# Reading a minibinder interface one side chain at a time

The target was the molybdopterin synthase catalytic subunit from a Gemmatimonadota bacterium.

Target sequence: MTEDVLEEAELVRFVTVPESGGVVCFSGVVRNHHEGQGVLRIEYSAARALAERKLRQVAEEVLEVTSAYRAAALHRLGTLEVGEASVLVAASAAHRDEAFRAARLLIDRLKETLPVWKREHFEDGTTGWVPGFTVADGDRAGGPPVVGPSAEVPPC

Starting minibinder sequence: SGELERELEEALERFEENDDPEELRAALRRVARRSGMSREMREFMERVESEIPEELEDEEIRKQALKFLVEFALEVLRELRERARRQ

Predicted complex (target, then binder):
């Protein structure tokens, strides 16, 4: 969990291993609107220890069901301005198809399960709390590096 | 309403006195049944609570998470009341 600006290059470097032929990083960024209302900024909060535990669990699950080598995520807390990244996820794999699959699964599962809240500050001076099923921040230095087995991406 | 906020505030006071996380959990469940919060917010809070570990070695994580949920619910209720008063 961090209040610092998230850096994509650091997360990419963290998940990259010599065997990787594909690395995918996804950035969730603050938009300037929500449901037709102008947004000035967003405030994120989490129960840090619970959120970090869930992040580790989800990353481990992704590696168990994919052939990705590493998967990691970071979430920012505190007040973010429009255009700032609130969440980064990254995954590495032998080839691009599995790297994309792992990164997509990671962000989708985190959005479903993480105990993160957000408060939007609107242009009209009002605020609103919404459930943010977006990732609680993982430790940037100690993000959950998990090494998984090689496996084929299922054909669709 | 202010009565739901008072219930949560009293639970925090009792928790500070007796260090029993069940004070917090019970209050969250009572408020959820009577809350002016949206259905989506109530379901989210219940889902988050269900993810809190129950093992003995995780007691401090459980206390931190339940206290955070109560404090967050208070902030949401206070903002809903302030928004209504401003209108």
């Amino acid at each position: 969990m961090t209040e610092d600006v998230l850096e994509e290059a650091e997360l990419v470097r963290f998940v990259t291993v010599p065997e990787s032929g594909g690395v995918v990083c996804f950035s969730g960024v603050v938009r300037n609107h929500h449901e037709g209302q102008g947004v000035l900024r967003i405030e994120y909060s989490a129960a840090r220890a619970l959120a970090e535990r869930k992040l580790r669990q989800v990353a481990e699950e992704v590696l168990e069901v994919t052939s990705a080598y590493r998967a990691a995520a970071l979430h920012r807390l505190g007040t973010l301005e429009v255009g700032e990244a609130s969440v980064l996820v990254a995954a590495s794999a032998a080839h691009r198809d599995e790297a994309f699959r792992a990164a997509r699964l990671l962000i989708d599962r985190l959005k479903e399960t993480l105990p993160v809240w957000k408060r939007e500050h609107f242009e009209d001076g009002t605020t609103g709390w919404v459930p943010g099923f977006t990732v609680a921040d993982g430790d940037r230095a100690g993000g959950p590096p998990v090494v998984g087995p090689s496996a084929e991406v299922p054909p669709c | 309403s202010g009565e739901l906020e008072r219930e949560l505030e009293e639970a925090l006071e009792r928790f500070e006195e007796n260090d029993d996380p069940e004070e917090l959990r019970a209050a969250l469940r009572r408020v959820a049944r009577r809350s002016g919060m949206s259905r989506e917010m109530r379901e989210f809070m219940e889902r988050v609570e269900s993810e809190i570990p129950e093992e003995l070695e995780d007691e401090e994580i459980r206390k931190q998470a339940l206290k955070f949920l109560v404090e967050f619910a208070l902030e949401v209720l206070r903002e809903l009341r302030e928004r209504a008063r401003r209108q």

Every structure and outcome described here came from computational prediction, and none was confirmed by experiment.

## Helix 4, from target Ala49 to Trp129

The first variant combined Ile61Tyr + Phe68Val on the binder's fourth helix. Ile61 had rested against target Ala49 and Leu50, while Phe68 had covered target Ser45, Ala46, Ala47 and Trp117. The pair gave a large predicted loss, and the binder could no longer be placed reliably. One side chain had grown and the other had shrunk, so crowding and lost packing were both plausible, and this variant alone could not separate them.

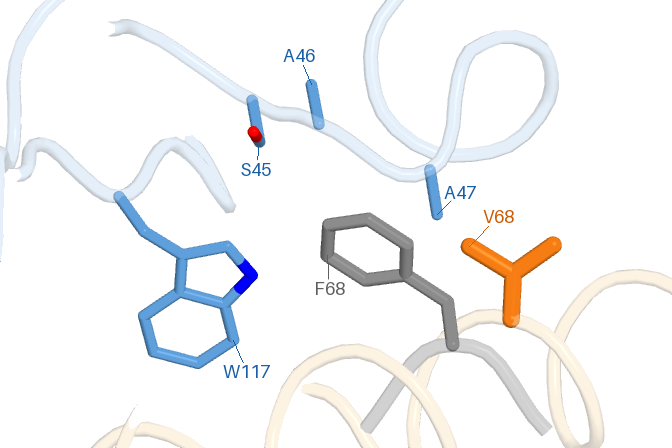
Phe68Val is overlaid on the parent pose, with the old side chain in gray, the new one in orange, and target Ser45, Ala46, Ala47 and Trp117 in blue. In every panel, a dashed line is a polar contact in that particular model; the text goes by what most predictions agree on, which may be fewer bonds.

Glu75Trp replaced a binder glutamate that lay against target Trp129. The substitution was computed to be unfavorable and left the binding arrangement uncertain. Aromatic rings can stack when their spacing and angles allow it, but a second tryptophan may have been too bulky for this site.

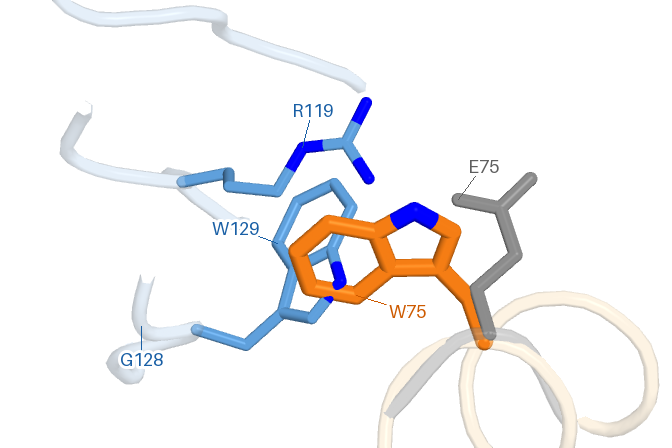
Glu75Trp is laid onto the parent pose near target Arg119, Gly128 and Trp129.

Glu75Ala cut the same neighbor of target Trp129 back to a methyl group. It was predicted to be harmless but offered no advantage, so it was not kept. Alanine still touched Trp129, suggesting that the carboxylate was dispensable. Elsewhere, binder Phe44 picked up target Pro115, while binder Ala65 and Phe72 parted from target Leu50 and Trp129, respectively.

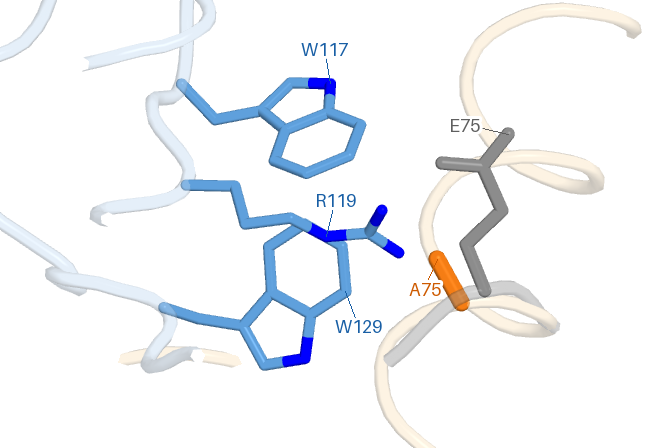
Glu75Ala appears with target Trp117, Arg119 and Trp129.

Glu75Met + Glu79Leu exchanged two acidic side chains for hydrophobic ones: Glu75, beside target Trp129, and Glu79, which had formed a salt bridge with target Arg119. The result was a predicted loss, with no dependable model of the complex. Removing the charge pair or adding exposed nonpolar surface could have contributed, and neither substitution could be singled out.

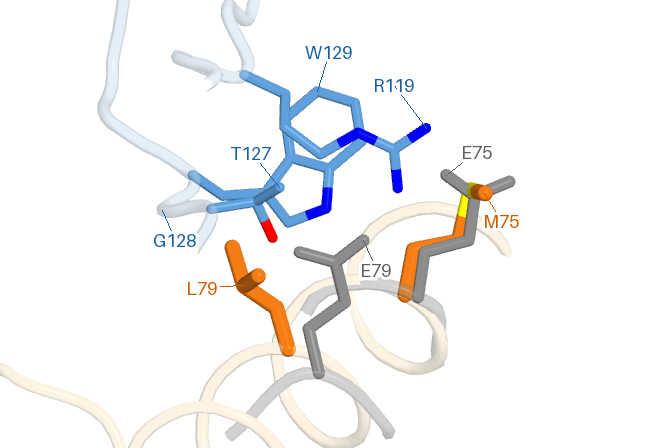
Glu75Met + Glu79Leu is overlaid on the parent pose beside target Arg119, Thr127, Gly128 and Trp129.

Ala65Glu lengthened and charged a small binder residue that sat against target Leu50. This was predicted to be very harmful, and no convincing bound arrangement emerged. Glutamate may have been too long to fit so close to the target while also finding hydrogen-bond partners for its carboxylate.

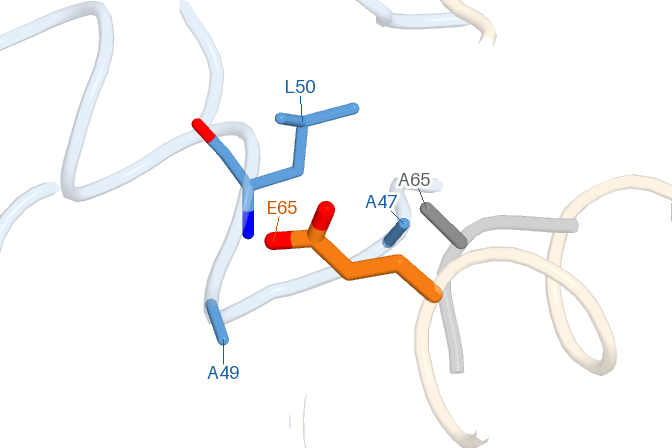
Ala65Glu is laid onto the parent pose next to target Ala47, Ala49 and Leu50.

Ile61Tyr was then made alone, again replacing the contact with target Ala49 and Leu50. It was computed to be strongly unfavorable, and the binder's position was once more uncertain. The long, rigid phenol side chain probably fitted poorly where a compact aliphatic one had sat. This substitution could have accounted for the first variant's loss by itself, leaving the effect of Phe68Val unknown.

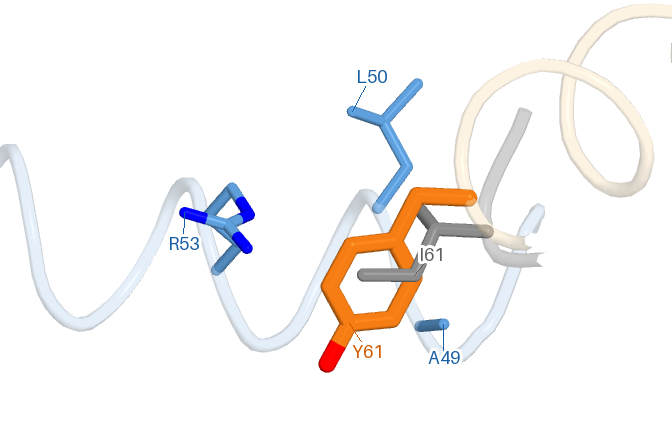
Ile61Tyr is shown with target Ala49, Leu50 and Arg53.

## Around target Trp117

Binder Phe72 touched both Trp117 and Trp129 of the target, and Phe72Val removed its ring. The computed effect was neutral, and the starting design remained the parent sequence. Valine kept the contact with Trp117 but did not reach Trp129, which was apparently enough in this background.

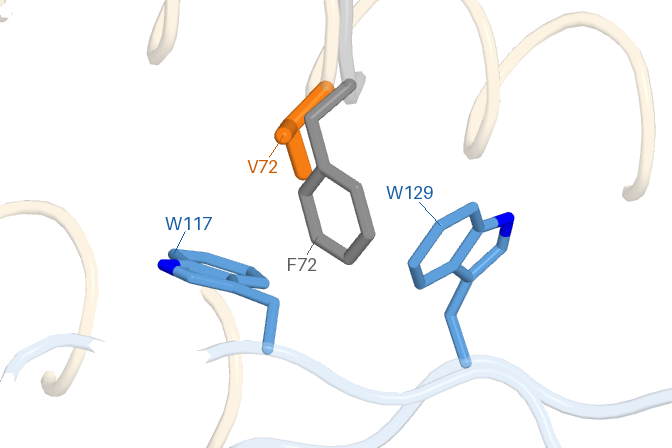
Phe72Val appears beside target Trp117 and Trp129.

Phe72Gly took away the whole side chain that had met those two tryptophans. A predicted loss followed, without a well-defined complex. Glycine offers no side-chain packing and also tends to destabilize helices, so either property might have explained why it fared worse than valine.

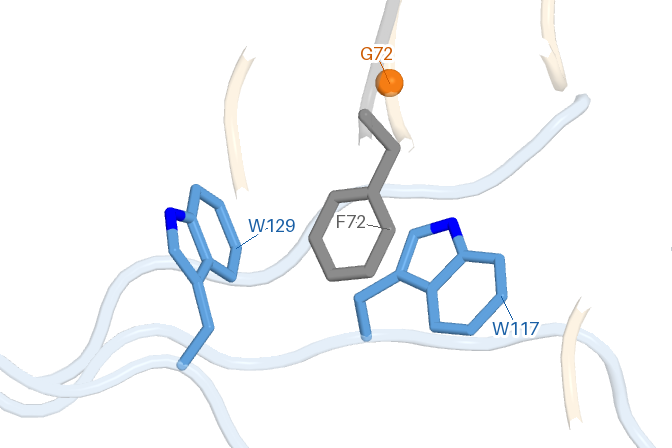
Phe72Gly is overlaid on the parent pose with target Trp117 and Trp129.

Phe68Lys put a flexible, positively charged chain in place of the ring that covered target Ser45, Ala46, Ala47 and Trp117. It produced a large predicted gain and became the parent sequence. Lys68 still touched Ala47 and Trp117, as lysine's methylene groups can pack while its amine stays hydrated. On helix 3, binder Glu40 gained a hydrogen bond to target Thr134, and binder Glu43 and Arg47 reached target Val135, although Arg47 lost its hydrogen bond to the backbone of target Glu112. Replacing the ring may have let the binder settle more closely against the target loop carrying Thr134 and Val135.

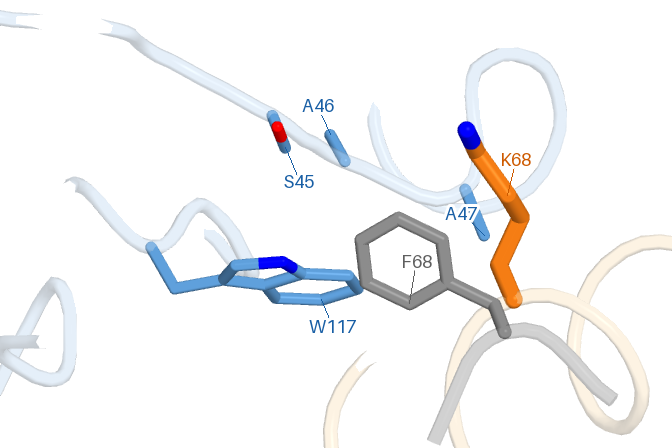
Phe68Lys is shown with target Ser45, Ala46, Ala47 and Trp117.

With Lys68 in place, Phe72Leu made the neighbor of target Trp117 and Trp129 aliphatic. This variant was predicted to be harmful. Leucine reached both tryptophans, but binder Leu69 lost Trp117 and binder Arg47 lost target Val135. A branched side chain seemingly supported the surrounding packing less well than a flat ring, even with the same partners.

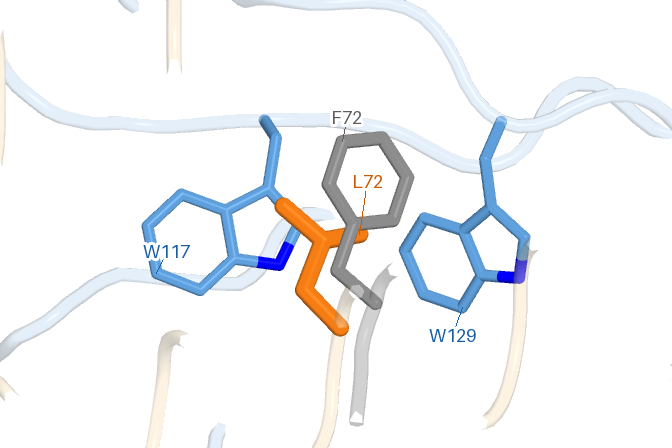
Phe72Leu appears with target Trp117 and Trp129.

## Helix 3 and the target helix around Leu50

Glu40Arg + Glu51Asp altered two sites on binder helix 3. Glu40 had touched target Pro131 and hydrogen-bonded to Thr134, while Glu51 had formed a salt bridge with target Lys54. The pair was computed to be favorable, and both substitutions were carried forward. Each new residue kept its predecessor's contacts, and binder Met41 lost target Val130. These contacts did not explain the gain, nor could it be assigned to either substitution.

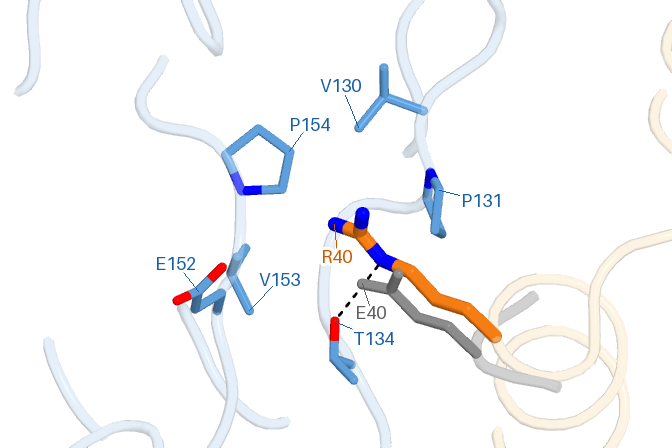
Glu40Arg is shown with target Val130, Pro131, Thr134, Glu152, Val153 and Pro154.

Ala65Asp introduced a short acidic side chain where alanine had met target Leu50. It was predicted to be helpful and joined the parent sequence. Asp65 nestled against target Ala47 and Ala49 and hydrogen-bonded to the backbone of target Arg48, Ala49 and Leu50. Those three residues began a helix, where backbone NH groups lack their usual partners and welcome a negative charge. Aspartate probably capped this helix end at a distance that suited the longer glutamate poorly, although Ala65Glu had been tried in a different background.

Other contacts rearranged too. Binder Asp51 and Glu55 gained target Leu50 as binder Ile61 lost it, and binder Phe44 reached target Pro115. Target Arg53 lost its contact with binder Pro53 and its salt bridge with binder Asp58.

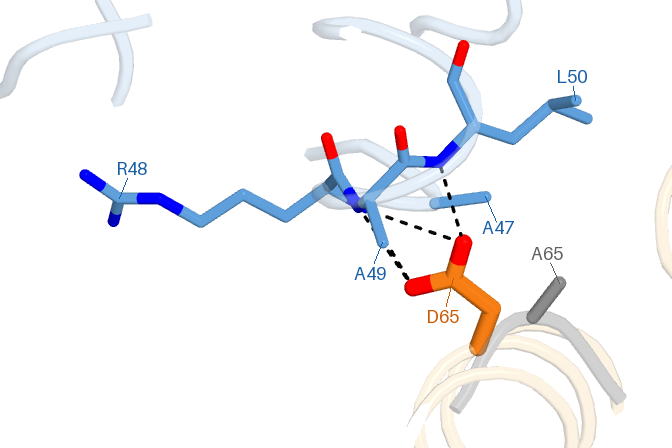
Ala65Asp appears beside target Ala47, Arg48, Ala49 and Leu50.

Glu55Ser + Leu69Ala shortened two binder side chains. Glu55 had lain against target Leu50, paired with Arg53 and hydrogen-bonded to Gln57, whereas Leu69 had only grazed target Trp117. The predicted loss was large, and the binder had no reliable placement. Glu55 had more interface contacts to lose, but Leu69 might have supported the binder's own fold, so the cause remained unresolved.

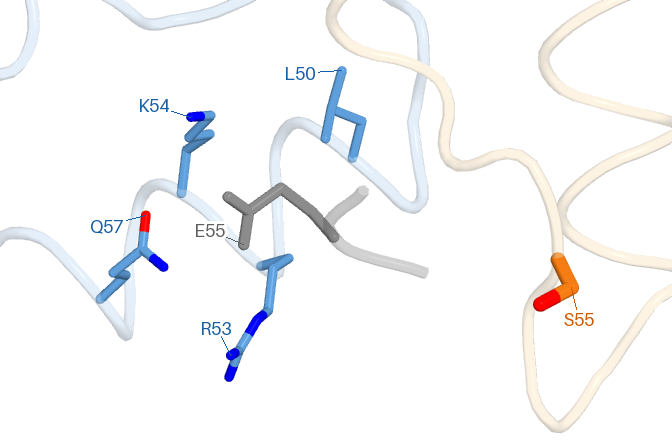
Glu55Ser is laid onto the parent pose near target Leu50, Arg53, Lys54 and Gln57.

## Between the target's strands and helix

Phe72Val was tried again in the updated parent sequence, where the ring still met target Trp117 and Trp129. This time it was computed to be strongly unfavorable, and no trustworthy complex resulted. The intervening substitutions may have made the interface more dependent on a ring spanning both tryptophans. Tolerance in one background had not carried over to another.

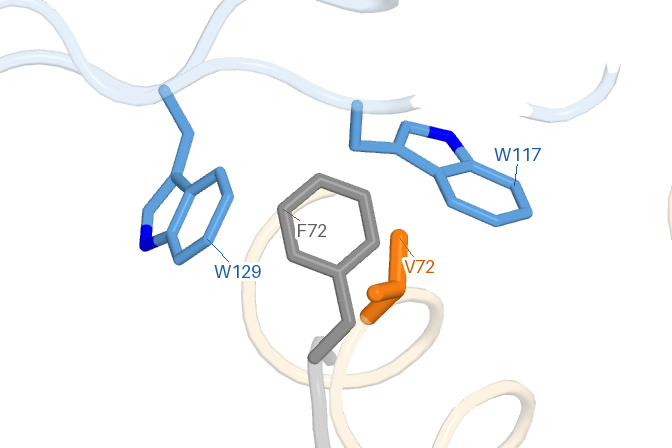
Phe72Val is shown next to target Trp117 and Trp129.

Glu75Leu placed a branched hydrophobic residue at the binder site adjoining target Trp129. It was predicted to be very harmful and left the binding geometry unresolved. Alanine had been tolerated earlier, whereas every variant with a larger nonpolar residue here had lost ground. Hydrophobic bulk therefore seemed a likelier problem than the missing charge, though the backgrounds differed.

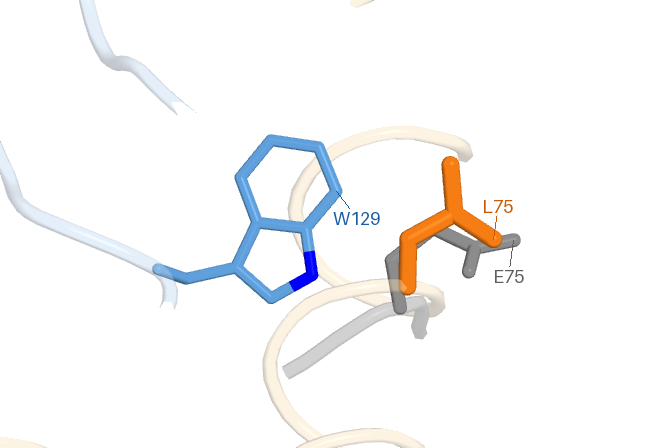
Glu75Leu is overlaid on the parent pose beside target Trp129.

Asp65Ser substituted a hydroxyl for the carboxylate that engaged the backbone of target Arg48, Ala49 and Leu50. A large predicted loss resulted. The binder shifted, bringing Ser65 against target Trp117, and binder Arg40, Met41 and Glu43 lost their packing with target Pro131, Trp129 and Val135, respectively. A neutral hydroxyl probably could not replace the charged cap, which appeared to help align the whole interface.

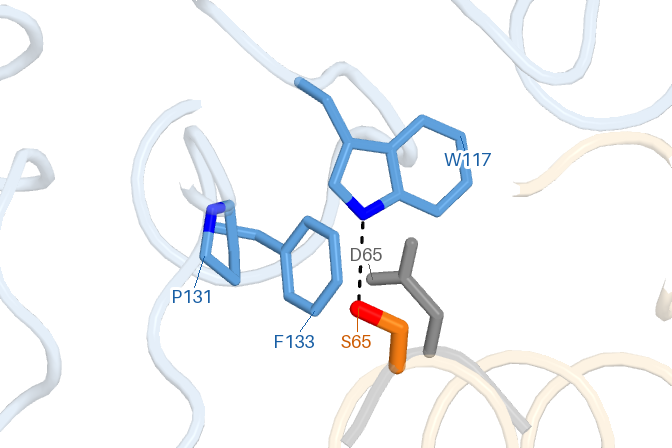
Asp65Ser is shown with target Trp117, Pro131 and Phe133, with the parent binder laid onto the new pose.

Glu79Lys reversed the charge of a binder residue that by now touched target Gly128 and Trp129 and hydrogen-bonded to target Thr127 and the Trp129 backbone. The substitution was computed to be highly unfavorable, and the binder could not be positioned with confidence. Lysine's charged amine cannot accept hydrogen bonds as a carboxylate does, and it may also have been repelled by nearby target Arg119.

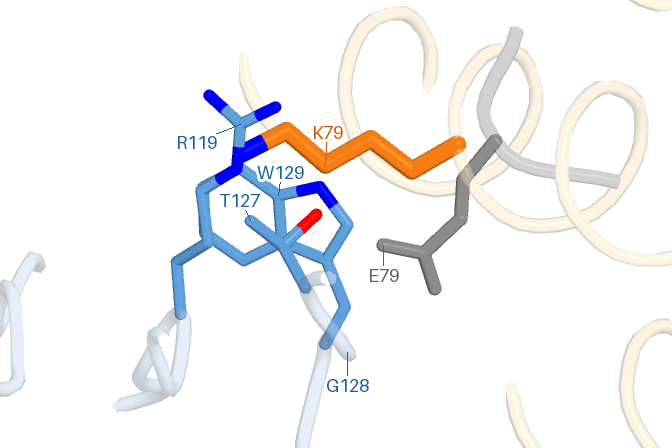
Glu79Lys is laid onto the parent pose near target Arg119, Thr127, Gly128 and Trp129.

Glu55Arg changed the binder residue that contacted target Leu50, Arg53 and Gln57 from acidic to basic. It brought a large predicted loss. Arg55 found no stable partner on the target, plausibly because Arg53 now repelled it. Binder Leu56 lost target Ala49 and Leu50, and binder Phe44 lost target Pro115. New packing of binder Asp51 against target Lys54 and binder Leu69 against target Trp117 evidently did not compensate.

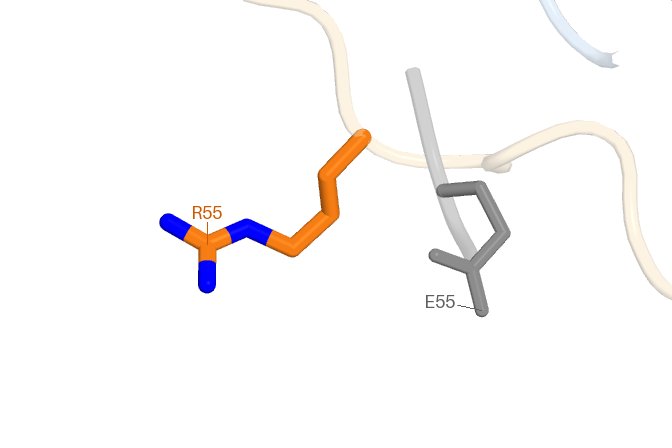
Glu55Arg is shown with the parent binder laid onto the new pose and no target residue close enough to be drawn.

## The interface as a whole

The best design carried Glu40Arg + Glu51Asp + Ala65Asp + Phe68Lys. It represented a large predicted gain over the start and had a confidently modelled interface.

Final minibinder sequence: SGELERELEEALERFEENDDPEELRAALRRVARRSGMSRRMREFMERVESDIPEELEDEEIRKQDLKKLVEFALEVLRELRERARRQ

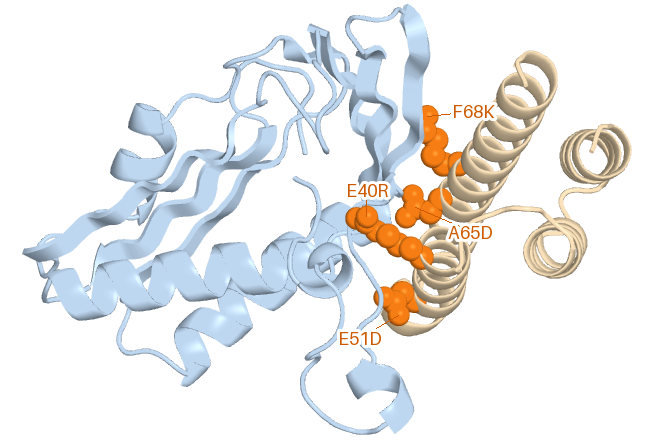
The final complex is shown with the target in pale blue, the binder in pale orange and the side chains that differ from the start as orange spheres.

The predictions favored a nonpolar center with carefully placed acidic residues around it. Binder Met41, Phe44, Val48, Phe72 and Val76 covered the target's Pro115, Trp117, Trp129, Pro131 and Phe133. Of these binder positions only 72 was varied, and the later backgrounds preferred its aromatic ring. At position 68, beside target Trp117, flexible lysine was strongly preferred to phenylalanine.

Around that center, the predictions favored aspartate at binder position 65 to cap the target helix, glutamate at 55 facing target Arg53 and Gln57, and glutamate at 79 along the target strand from Thr127 to Trp129. Binder Arg40 and Asp51 were supported only as a pair. Position 61 was better served by compact isoleucine than by tyrosine, and position 75 accepted glutamate or, in the starting background, alanine. The predictions argued against large hydrophobic residues at 75, smaller residues at 72, positive charges at 55 or 79, and glutamate or serine at 65.